What part of the phage neck terminator protein from Tissierellales does this binder cover? It covers a patch made from one face of a helix, which is rich in positive charge, and the loops beyond it, where greasy side chains lie near acidic ones and exposed backbone. The binder is a 63-residue minibinder that meets this patch mostly with its first helix. The structures are models, and every effect on binding described here comes from a computed interface score, not from an experiment.

Target sequence: MVIAIKEIRNAIVKGLYEYLGLIPIPIEDVQGKEPYPYITYNFISPYTQFRGQGNYQRDLVPSNDERFELDVEETLELQPQATVSINTYSKDKLEAQELAKKAMDWFKHVGWQYLYDNNIVVVSIEAFGDRTIHIVDYYENRIGFDVIIRFTDEIKRRIETIEIYDINTVIE

Starting binder sequence: NPPSEGEWLDSLAKMWLFLRRNPGASDAEVFRYMDQFPDAELREMARNNPQVGAYYRRYKRSR

This is the structural model for those sequences.
């Protein structure tokens, strides 16, 4: 299972959109005058692989070299993590709080099967709270949390069959 | 031929932002913004968002 980080992002955005009725916006697309309410996402740490977390698998596959029939393909299976920051914004603090809680509930429980089916496991939810900021003459109510997720990734390489079969042929 | 989920979701977010930033935009202005998207993405956005759906029906008639 080879995963593009964009596929993880897409699954989260779609699932949240379906549950909330509001399309989550990448934080970099916000221009400071967005009509309320809205929700943003940001992959703070999009791919973190911890040392020692991997499994190897080897398969025989058709050769890329016409002189040979088979290559060995080695797959390293990894369990990387990502951190996603979710923030909600409203002129009404209660509205921002309720939207943020609804989003958090989706990650925590409501969306777990959908996330699992899309190669996503929620590891933890952290820092839920008021992130309100003061903008000149106005307060922007901002509530948010961070989600740590884990997913499966694969790294493949080919080991040409010549090296393996040539060694065996020479010995025999 | 359908777009990936990522393609139409990114386009929907852009479309949603445009409409909210420009609440007084004319149909002509909205249609000109819609020209940047492939028709397949517009169809998926329309299927998944009623406001975009209404614009899409008029957009197809105008072309």
């Amino acid at each position: 299972m080879v995963i593009a980080i964009k596929e993880i992002r897409n699954a989260i955005v779609k699932g949240l959109y379906e549950y909330l009725g509001l399309i989550p916006i990448p934080i970099e697309d916000v221009q400071g005058k967005e009509p309320y309410p809205y929700i943003t996402y940001n992959f703070i740490s999009p791919y973190t692989q911890f040392r020692g977390q991997g499994n190897y698998q080897r398969d025989l596959v058709p050769s890329n070299d016409e002189r040979f029939e088979l290559d060995v393909e080695e797959t390293l299976e990894l369990q990387p993590q990502a951190t996603v920051s979710i923030n909600t914004y409203s002129k009404d603090k209660l509205e921002a709080q309720e939207l943020a809680k609804k989003a958090m509930d989706w990650f925590k429980h409501v969306g777990w099967q959908y996330l699992y089916d899309n190669n996503i496991v929620v590891v933890s939810i952290e820092a839920f709270g008021d992130r309100t900021i003061h903008i000149v003459d106005y307060y922007e109510n901002r509530i948010g949390f961070d989600v740590i997720i884990r997913f499966t990734d694969e790294i493949k390489r080919r080991i040409e069959t010549i090296e393996i079969y040539d060694i065996n042929t020479v010995i025999e | 031929n359908p777009p990936s989920e990522g393609e139409w979701l990114d386009s929907l977010a852009k479309m949603w932002l445009f409409l909210r930033r420009n609440p007084g935009a004319s149909d002509a202005e909205v249609f000109r913004y819609m020209d940047q998207f492939p028709d397949a993405e517009l169809r998926e956005m329309a299927r998944n968002n009623p406001q975009v759906g209404a614009y899409y029906r008029r957009y197809k008639r105008s072309r």

How does the starting binder sit there? Along its first helix, Glu5, Trp8 and Leu9 lie against the target's Lys14, with Glu5 also pairing with its charge. Asp10 forms salt bridges with the target's Lys6 and Arg9. Leu12 rests on the target's Tyr17, Trp16 on its Ile23 and Ile25, and Leu17 on its Ile25. Arg20 and Arg21 reach backbone in the target's loops, and Arg21 also pairs with its Glu34. From the third helix, the backbone of Asn48 hydrogen-bonds to the target's Tyr17. This design is the first baseline.

What happens when the first helix takes the substitution Leu17Glu? The candidate is much less likely to bind, by the model, so the baseline stays. Leu17 rests on the target's Ile25, whereas Glu17 has no reliably modelled position. A plausible reason is that a charged side chain is a poor partner for a greasy isoleucine.

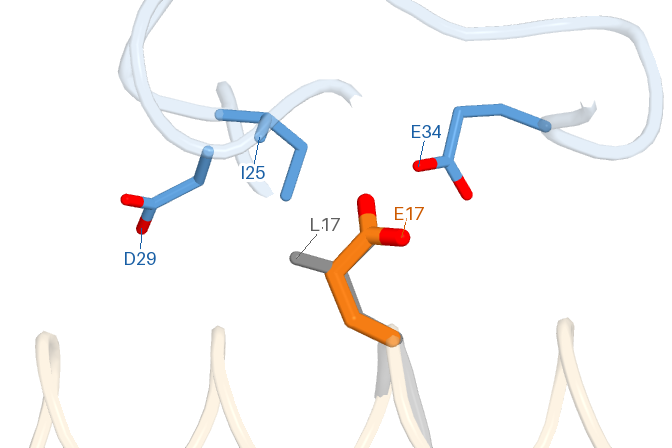
Leu17Glu laid onto the earlier design's pose, with the old side chain in gray, the new one in orange, and the target's Ile25, Asp29 and Glu34 in blue. These views use one predicted model apiece and draw its polar contacts as dashes; only those that persist from model to model count as bonds in the text.

What if Trp16Tyr/Leu42Arg are made together, one in the first helix and one in the third? The pair is predicted to be highly advantageous, and both substitutions join the baseline. Trp16 covers the target's Ile23 and Ile25; Tyr16 covers Leu22 and Ile23 and adds a side-chain hydrogen bond to the backbone of Ile23. Arg20 loses one of its backbone bonds, to Tyr36. Position 42 has no lasting contact with the target before or after. The new hydrogen bond may help, but the two substitutions are not separated here.

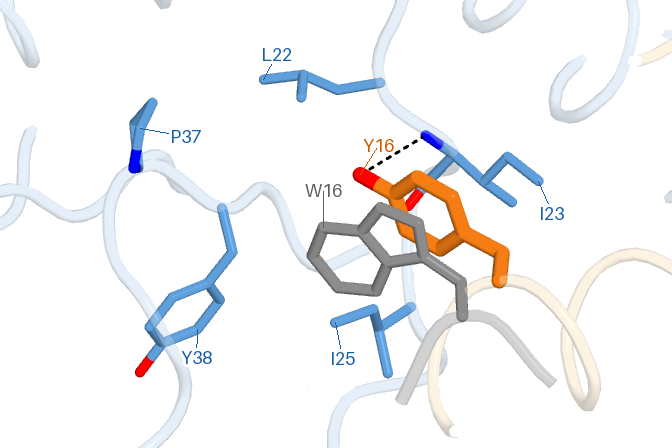
Trp16Tyr beside the target's Leu22, Ile23, Ile25, Pro37 and Tyr38.

Can the binder take Gly6Tyr/Trp8Gln/Asn49Val, two changes in the first helix and one in a loop? This candidate is predicted to be severely damaging, and the baseline is kept. Tyr6 does gain contact with the target's Glu7 and Asn10, and Ala13 now meets Ile23. But Gln8 no longer covers Lys14 as Trp8 does, and Val49 cannot replace the hydrogen bond from Asn49 to Tyr17. The backbone bond from Asn48 to Tyr17 goes too. The losses probably outweigh the gains, though no single substitution can be blamed.

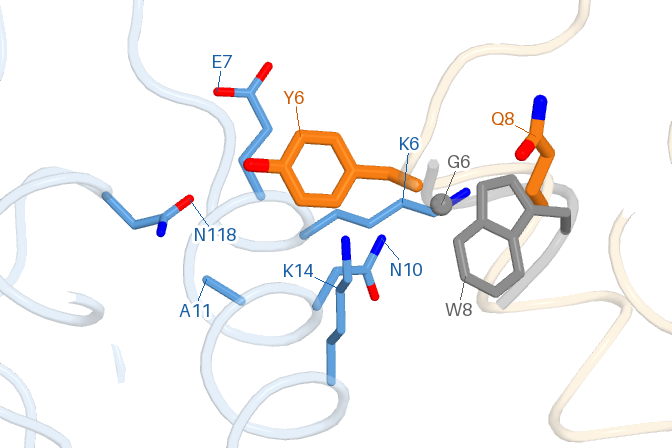
Gly6Tyr and Trp8Gln near the target's Lys6, Glu7, Asn10, Ala11, Lys14 and Asn118.

How does the helix fare with Leu9Asn alone? It is much less likely to bind, by the model, and is set aside. Leu9 lies against the target's Asn10 and the long side chain of Lys14; Asn9 holds on to neither, and the neighboring salt bridge from Glu5 to Lys14 disappears as well. Asparagine is smaller and more polar, so it likely gives up the greasy contact that leucine supplies.

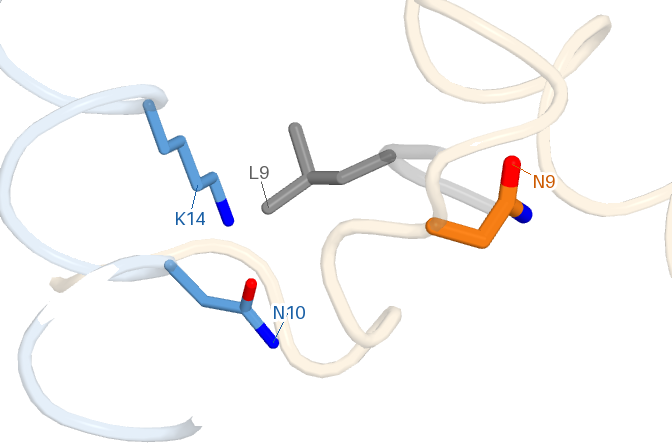
Leu9Asn next to the target's Asn10 and Lys14.

And if the charge at the next position is reversed, with Asp10Lys? The model predicts a strongly damaging effect, and the baseline does not change. Asp10 forms a salt bridge with the target's Arg9, while Lys10 is not placed with confidence. The likely reason is simple: two positive charges repel, where a negative and a positive attract.

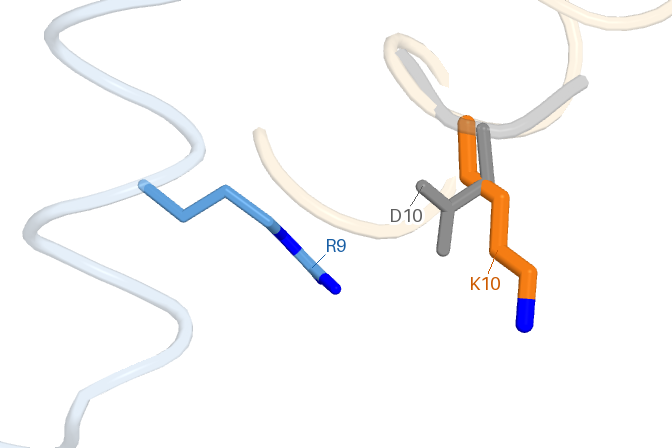
Asp10Lys facing the target's Arg9.

What becomes of Glu5Leu/Leu12Ile/Arg21Asn, spread along the first helix? Together they are far less likely to bind, by the model, so none is carried forward. In the baseline, Glu5 pairs with the target's Lys14, Leu12 touches Ile23, and Arg21 bonds to the backbone of Asp29, lies on Gln31 and pairs with Glu34. None of the three replacements has a trustworthy position. Asparagine has no charge to offer Glu34, which may contribute, but the candidate cannot show which substitution does the harm.

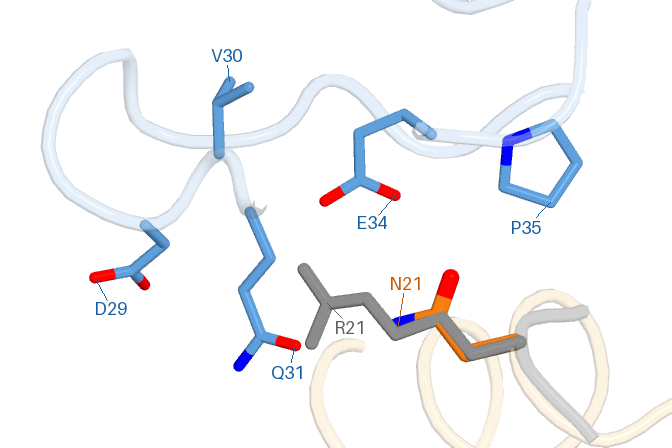
Arg21Asn laid onto the earlier design's pose, with the target's Asp29, Val30, Gln31, Glu34 and Pro35.

Does Ala13Thr, a modest increase in size in the first helix, matter? Yes: it is predicted to be advantageous, and Thr13 enters the baseline. Ala13 only grazes the target's Ile23, while Thr13 makes full contact with it. The extra bulk probably fills space that alanine leaves open.

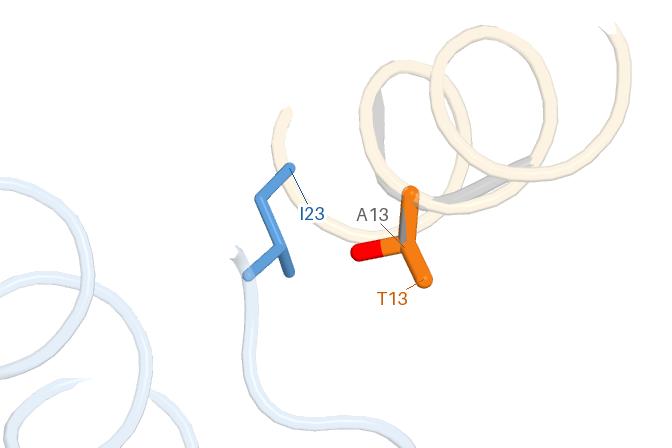
Ala13Thr against the target's Ile23.

What follows from Leu9His/Thr13Asn/Tyr16Thr, three changes on the same helix? The candidate is predicted to be very damaging, and the baseline stands. Asn13 still touches the target's Ile23. His9, however, only grazes Asn10 and Lys14, where Leu9 sits firmly on Asn10 and Val13. Thr16 meets Tyr17 and Ile23 but loses Leu22 and the hydrogen bond to the backbone of Ile23. Glu5 and Trp8 also lose Lys14. Weaker contact at 9 and 16 is a reasonable suspicion, not an isolated cause.

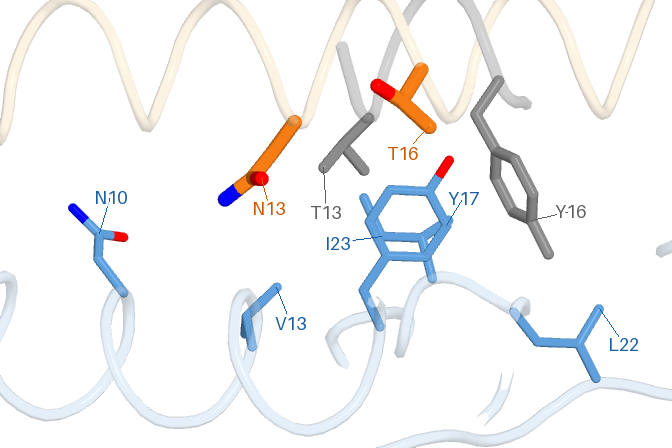
Tyr16Thr and Thr13Asn by the target's Asn10, Val13, Tyr17, Leu22 and Ile23.

Could Asp10Tyr/Tyr16Phe/Asn49Leu serve instead? By the model, this candidate is much less likely to bind, and it is dropped. The baseline has Asp10 paired with the target's Lys6 and Arg9, Tyr16 bonded to the backbone of Ile23, and Asn49 bonded to Tyr17. The replacements have no confident placement, and none of them can restore a negative charge at 10. All three swap polar groups for greasier ones, which may be costly here, but their shares stay unknown.

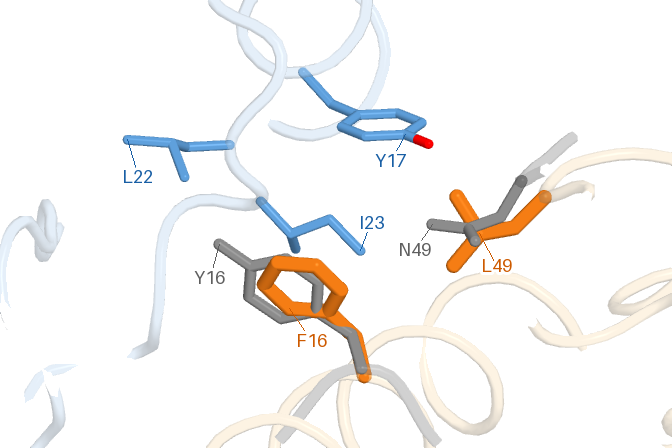
Tyr16Phe and Asn49Leu near the target's Tyr17, Leu22 and Ile23.

What is the effect of Gly6Ala/Leu9Gln/Arg21Ser? It is predicted to be strongly damaging, so the baseline is unchanged. Gly6 hardly meets the target, but Leu9 covers Asn10 and Val13, and Arg21 engages Asp29, Gln31 and Glu34. The new side chains cannot be placed reliably. Serine is short and uncharged, so losing the pairing with Glu34 is one likely cost, although the combination hides its size.

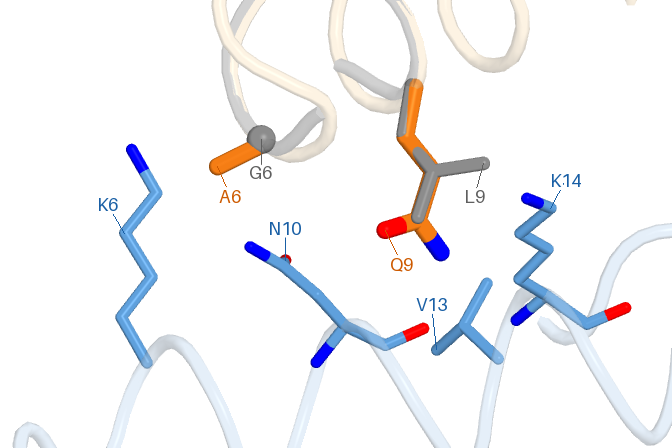
Leu9Gln and Gly6Ala laid onto the earlier design's pose, with the target's Lys6, Asn10, Val13 and Lys14.

Would a longer polar side chain suit position 13, as in Thr13Gln? This candidate is far less likely to bind, by the model, and Thr13 remains. Gln13 leaves the target's Ile23 for Pro26 and forms a hydrogen bond with Asp29, while Leu9 loses Val13. The new bond apparently does not repay the lost greasy contact.

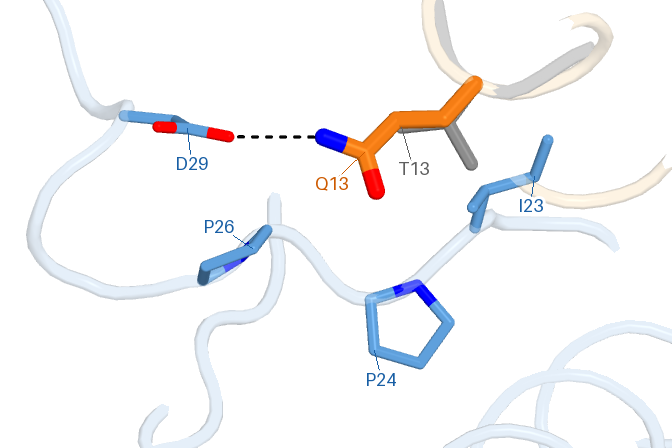
Thr13Gln among the target's Ile23, Pro24, Pro26 and Asp29.

How do Glu5Ile/Leu9Asn/Tyr16Ile behave as a set? They are predicted to be severely damaging, and the baseline holds. The whole binder shifts. Ile5 trades the target's Lys14 for Glu7, Asn9 keeps Asn10 but not Val13, and Ile16 loses both Leu22 and the hydrogen bond to the backbone of Ile23, touching Tyr17 and Ile23 instead. Leu17 gains Ile23, but Leu12 loses it, and the backbone of Asn48 lets go of Tyr17. With so much moving, no one substitution explains the result.

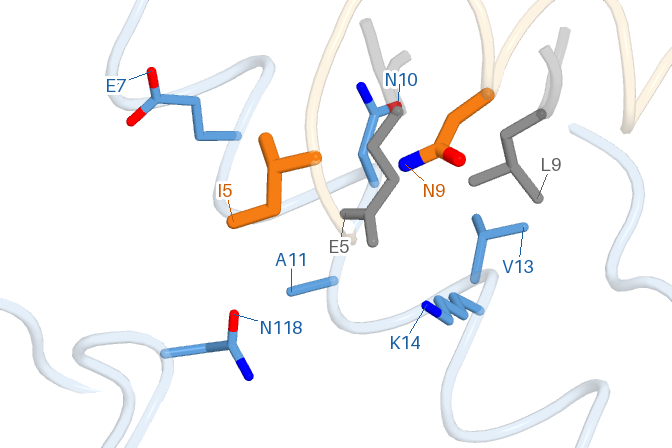
Glu5Ile and Leu9Asn near the target's Glu7, Asn10, Ala11, Val13, Lys14 and Asn118.

And Ser11Ala, also in the first helix? It is predicted to be tolerated, with essentially no change, and the baseline keeps Ser11. Neither side chain makes a steady contact with the target, which fits the flat result.

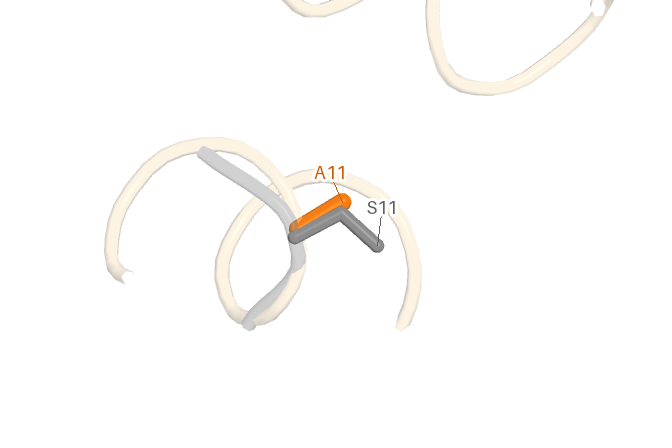
Ser11Ala, with no target residue close enough to be drawn.

What do Tyr16Gln/Arg21Val/Asn48Tyr do together? The model rates them much less likely to bind, and they are not adopted. Tyr48 gains contacts with the target's Lys14, Tyr17 and Glu18, including a hydrogen bond to Glu18. Gln16 turns to Tyr17 and loses Leu22 and Ile23; Val21 touches Pro35 but gives up Asp29, Gln31 and Glu34. Contacts from Trp8, Asp10 and Arg20 thin out too. Valine cannot pair with an acid, a probable part of the cost, though not one shown separately.

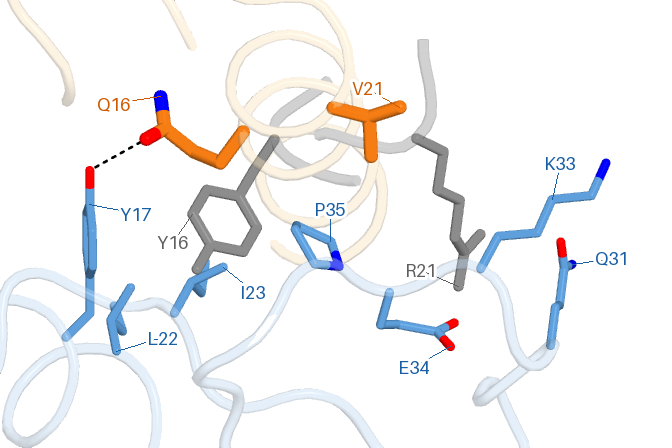
Arg21Val and Tyr16Gln around the target's Tyr17, Leu22, Ile23, Gln31, Lys33, Glu34 and Pro35.

Does Ser4Thr, in the loop before the first helix, register at all? Hardly: it is predicted to be neutral, and the baseline keeps Ser4. Position 4 has no steady contact with the target in either version.

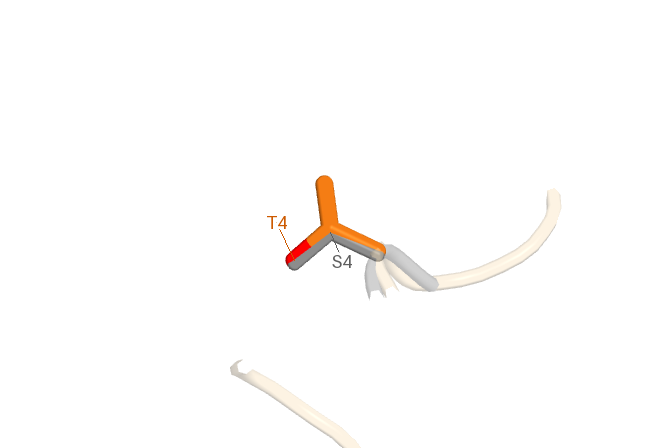
Ser4Thr, with no target residue close enough to be drawn.

What does Tyr16Phe do on its own, removing just one hydroxyl group? It is predicted to be strongly damaging, and Tyr16 stays. Phe16 still covers the target's Leu22 and Ile23, but the hydrogen bond to the backbone of Ile23 is gone. For side chains of nearly equal size, that lost bond is the likeliest reason.

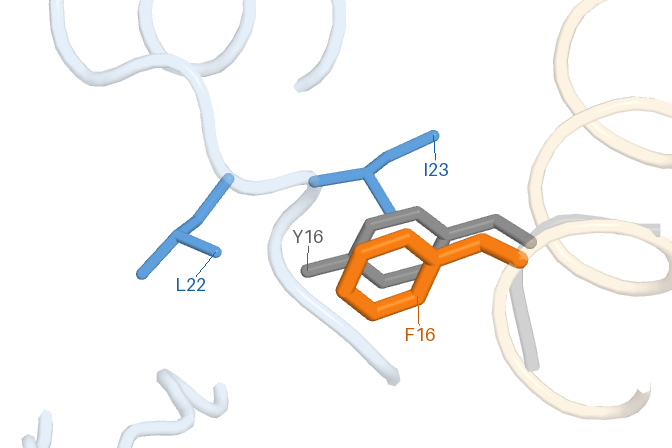
Tyr16Phe over the target's Leu22 and Ile23.

What if Glu5Leu/Tyr16Trp/Ala40Gly are combined, two in the first helix and one in the third? The candidate is more likely to bind, by the model, and all three enter the baseline. Leu5 gives up the salt bridge with the target's Lys14 but lies on both Asn10 and Lys14. Trp16 covers Leu22 and Ile23 without the hydrogen bond that Tyr16 makes. Asp10 loses Lys6, and position 40 does not touch the target. Broader greasy contact may compensate for the lost polar ones, but the contacts don't settle which substitution helps.

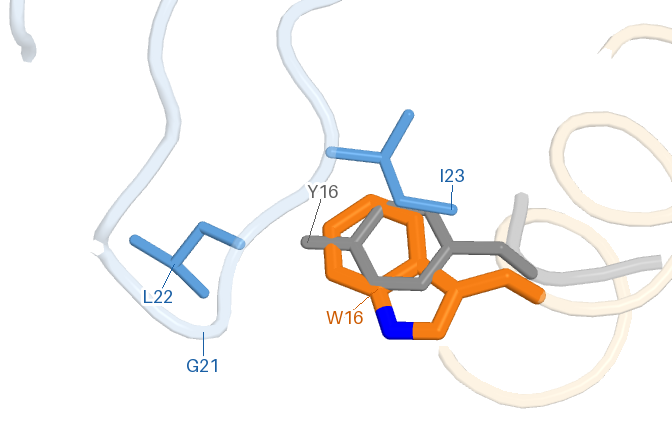
Tyr16Trp beside the target's Gly21, Leu22 and Ile23.

Which design is the overall best? It is this last one, predicted to be far more likely to bind than the start. It differs from the start by Glu5Leu, Ala13Thr, Ala40Gly and Leu42Arg; position 16 is tryptophan again.

Final binder sequence: NPPSLGEWLDSLTKMWLFLRRNPGASDAEVFRYMDQFPDGERREMARNNPQVGAYYRRYKRSR

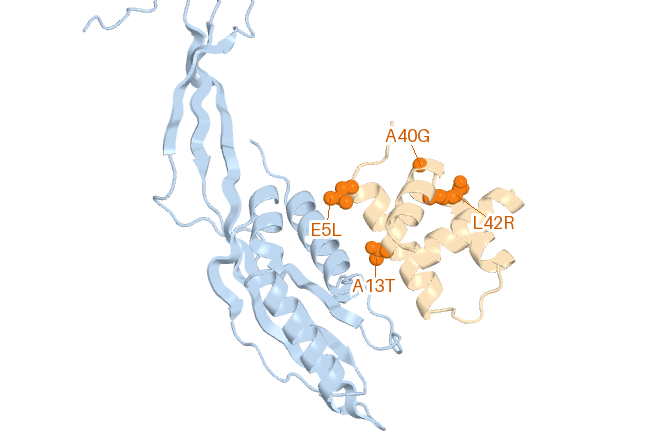
The whole final complex, with the target in pale blue, the binder in pale orange, and the side chains that differ from the start as orange spheres.

So what does this target want from a binder? The predictions favor a first helix with a greasy stripe flanked by charges. Leucine suits position 9, against the target's Asn10, Val13 and Lys14: asparagine alone is damaging there, and histidine and glutamine appear only in losing combinations. Leucine also suits 17, where glutamate fails against Ile25. Position 13 favors a small side chain that reaches Ile23, with threonine better than alanine and glutamine worse. Position 16 favors a large aromatic, but not any aromatic: phenylalanine falls well short of tyrosine, and tryptophan's standing depends on its companions.

What about charge and the rest? Position 10 favors a negative charge facing Arg9, and lysine there is best avoided. Arg21 is worth keeping for Asp29 and Glu34, although its replacements were tried only in groups. The same caution applies to Trp8, Asn48 and Asn49. At position 5, leucine appears in both a winning and a losing group, so its own value stays open. Positions 4 and 11, away from the target, tolerate the small changes tried.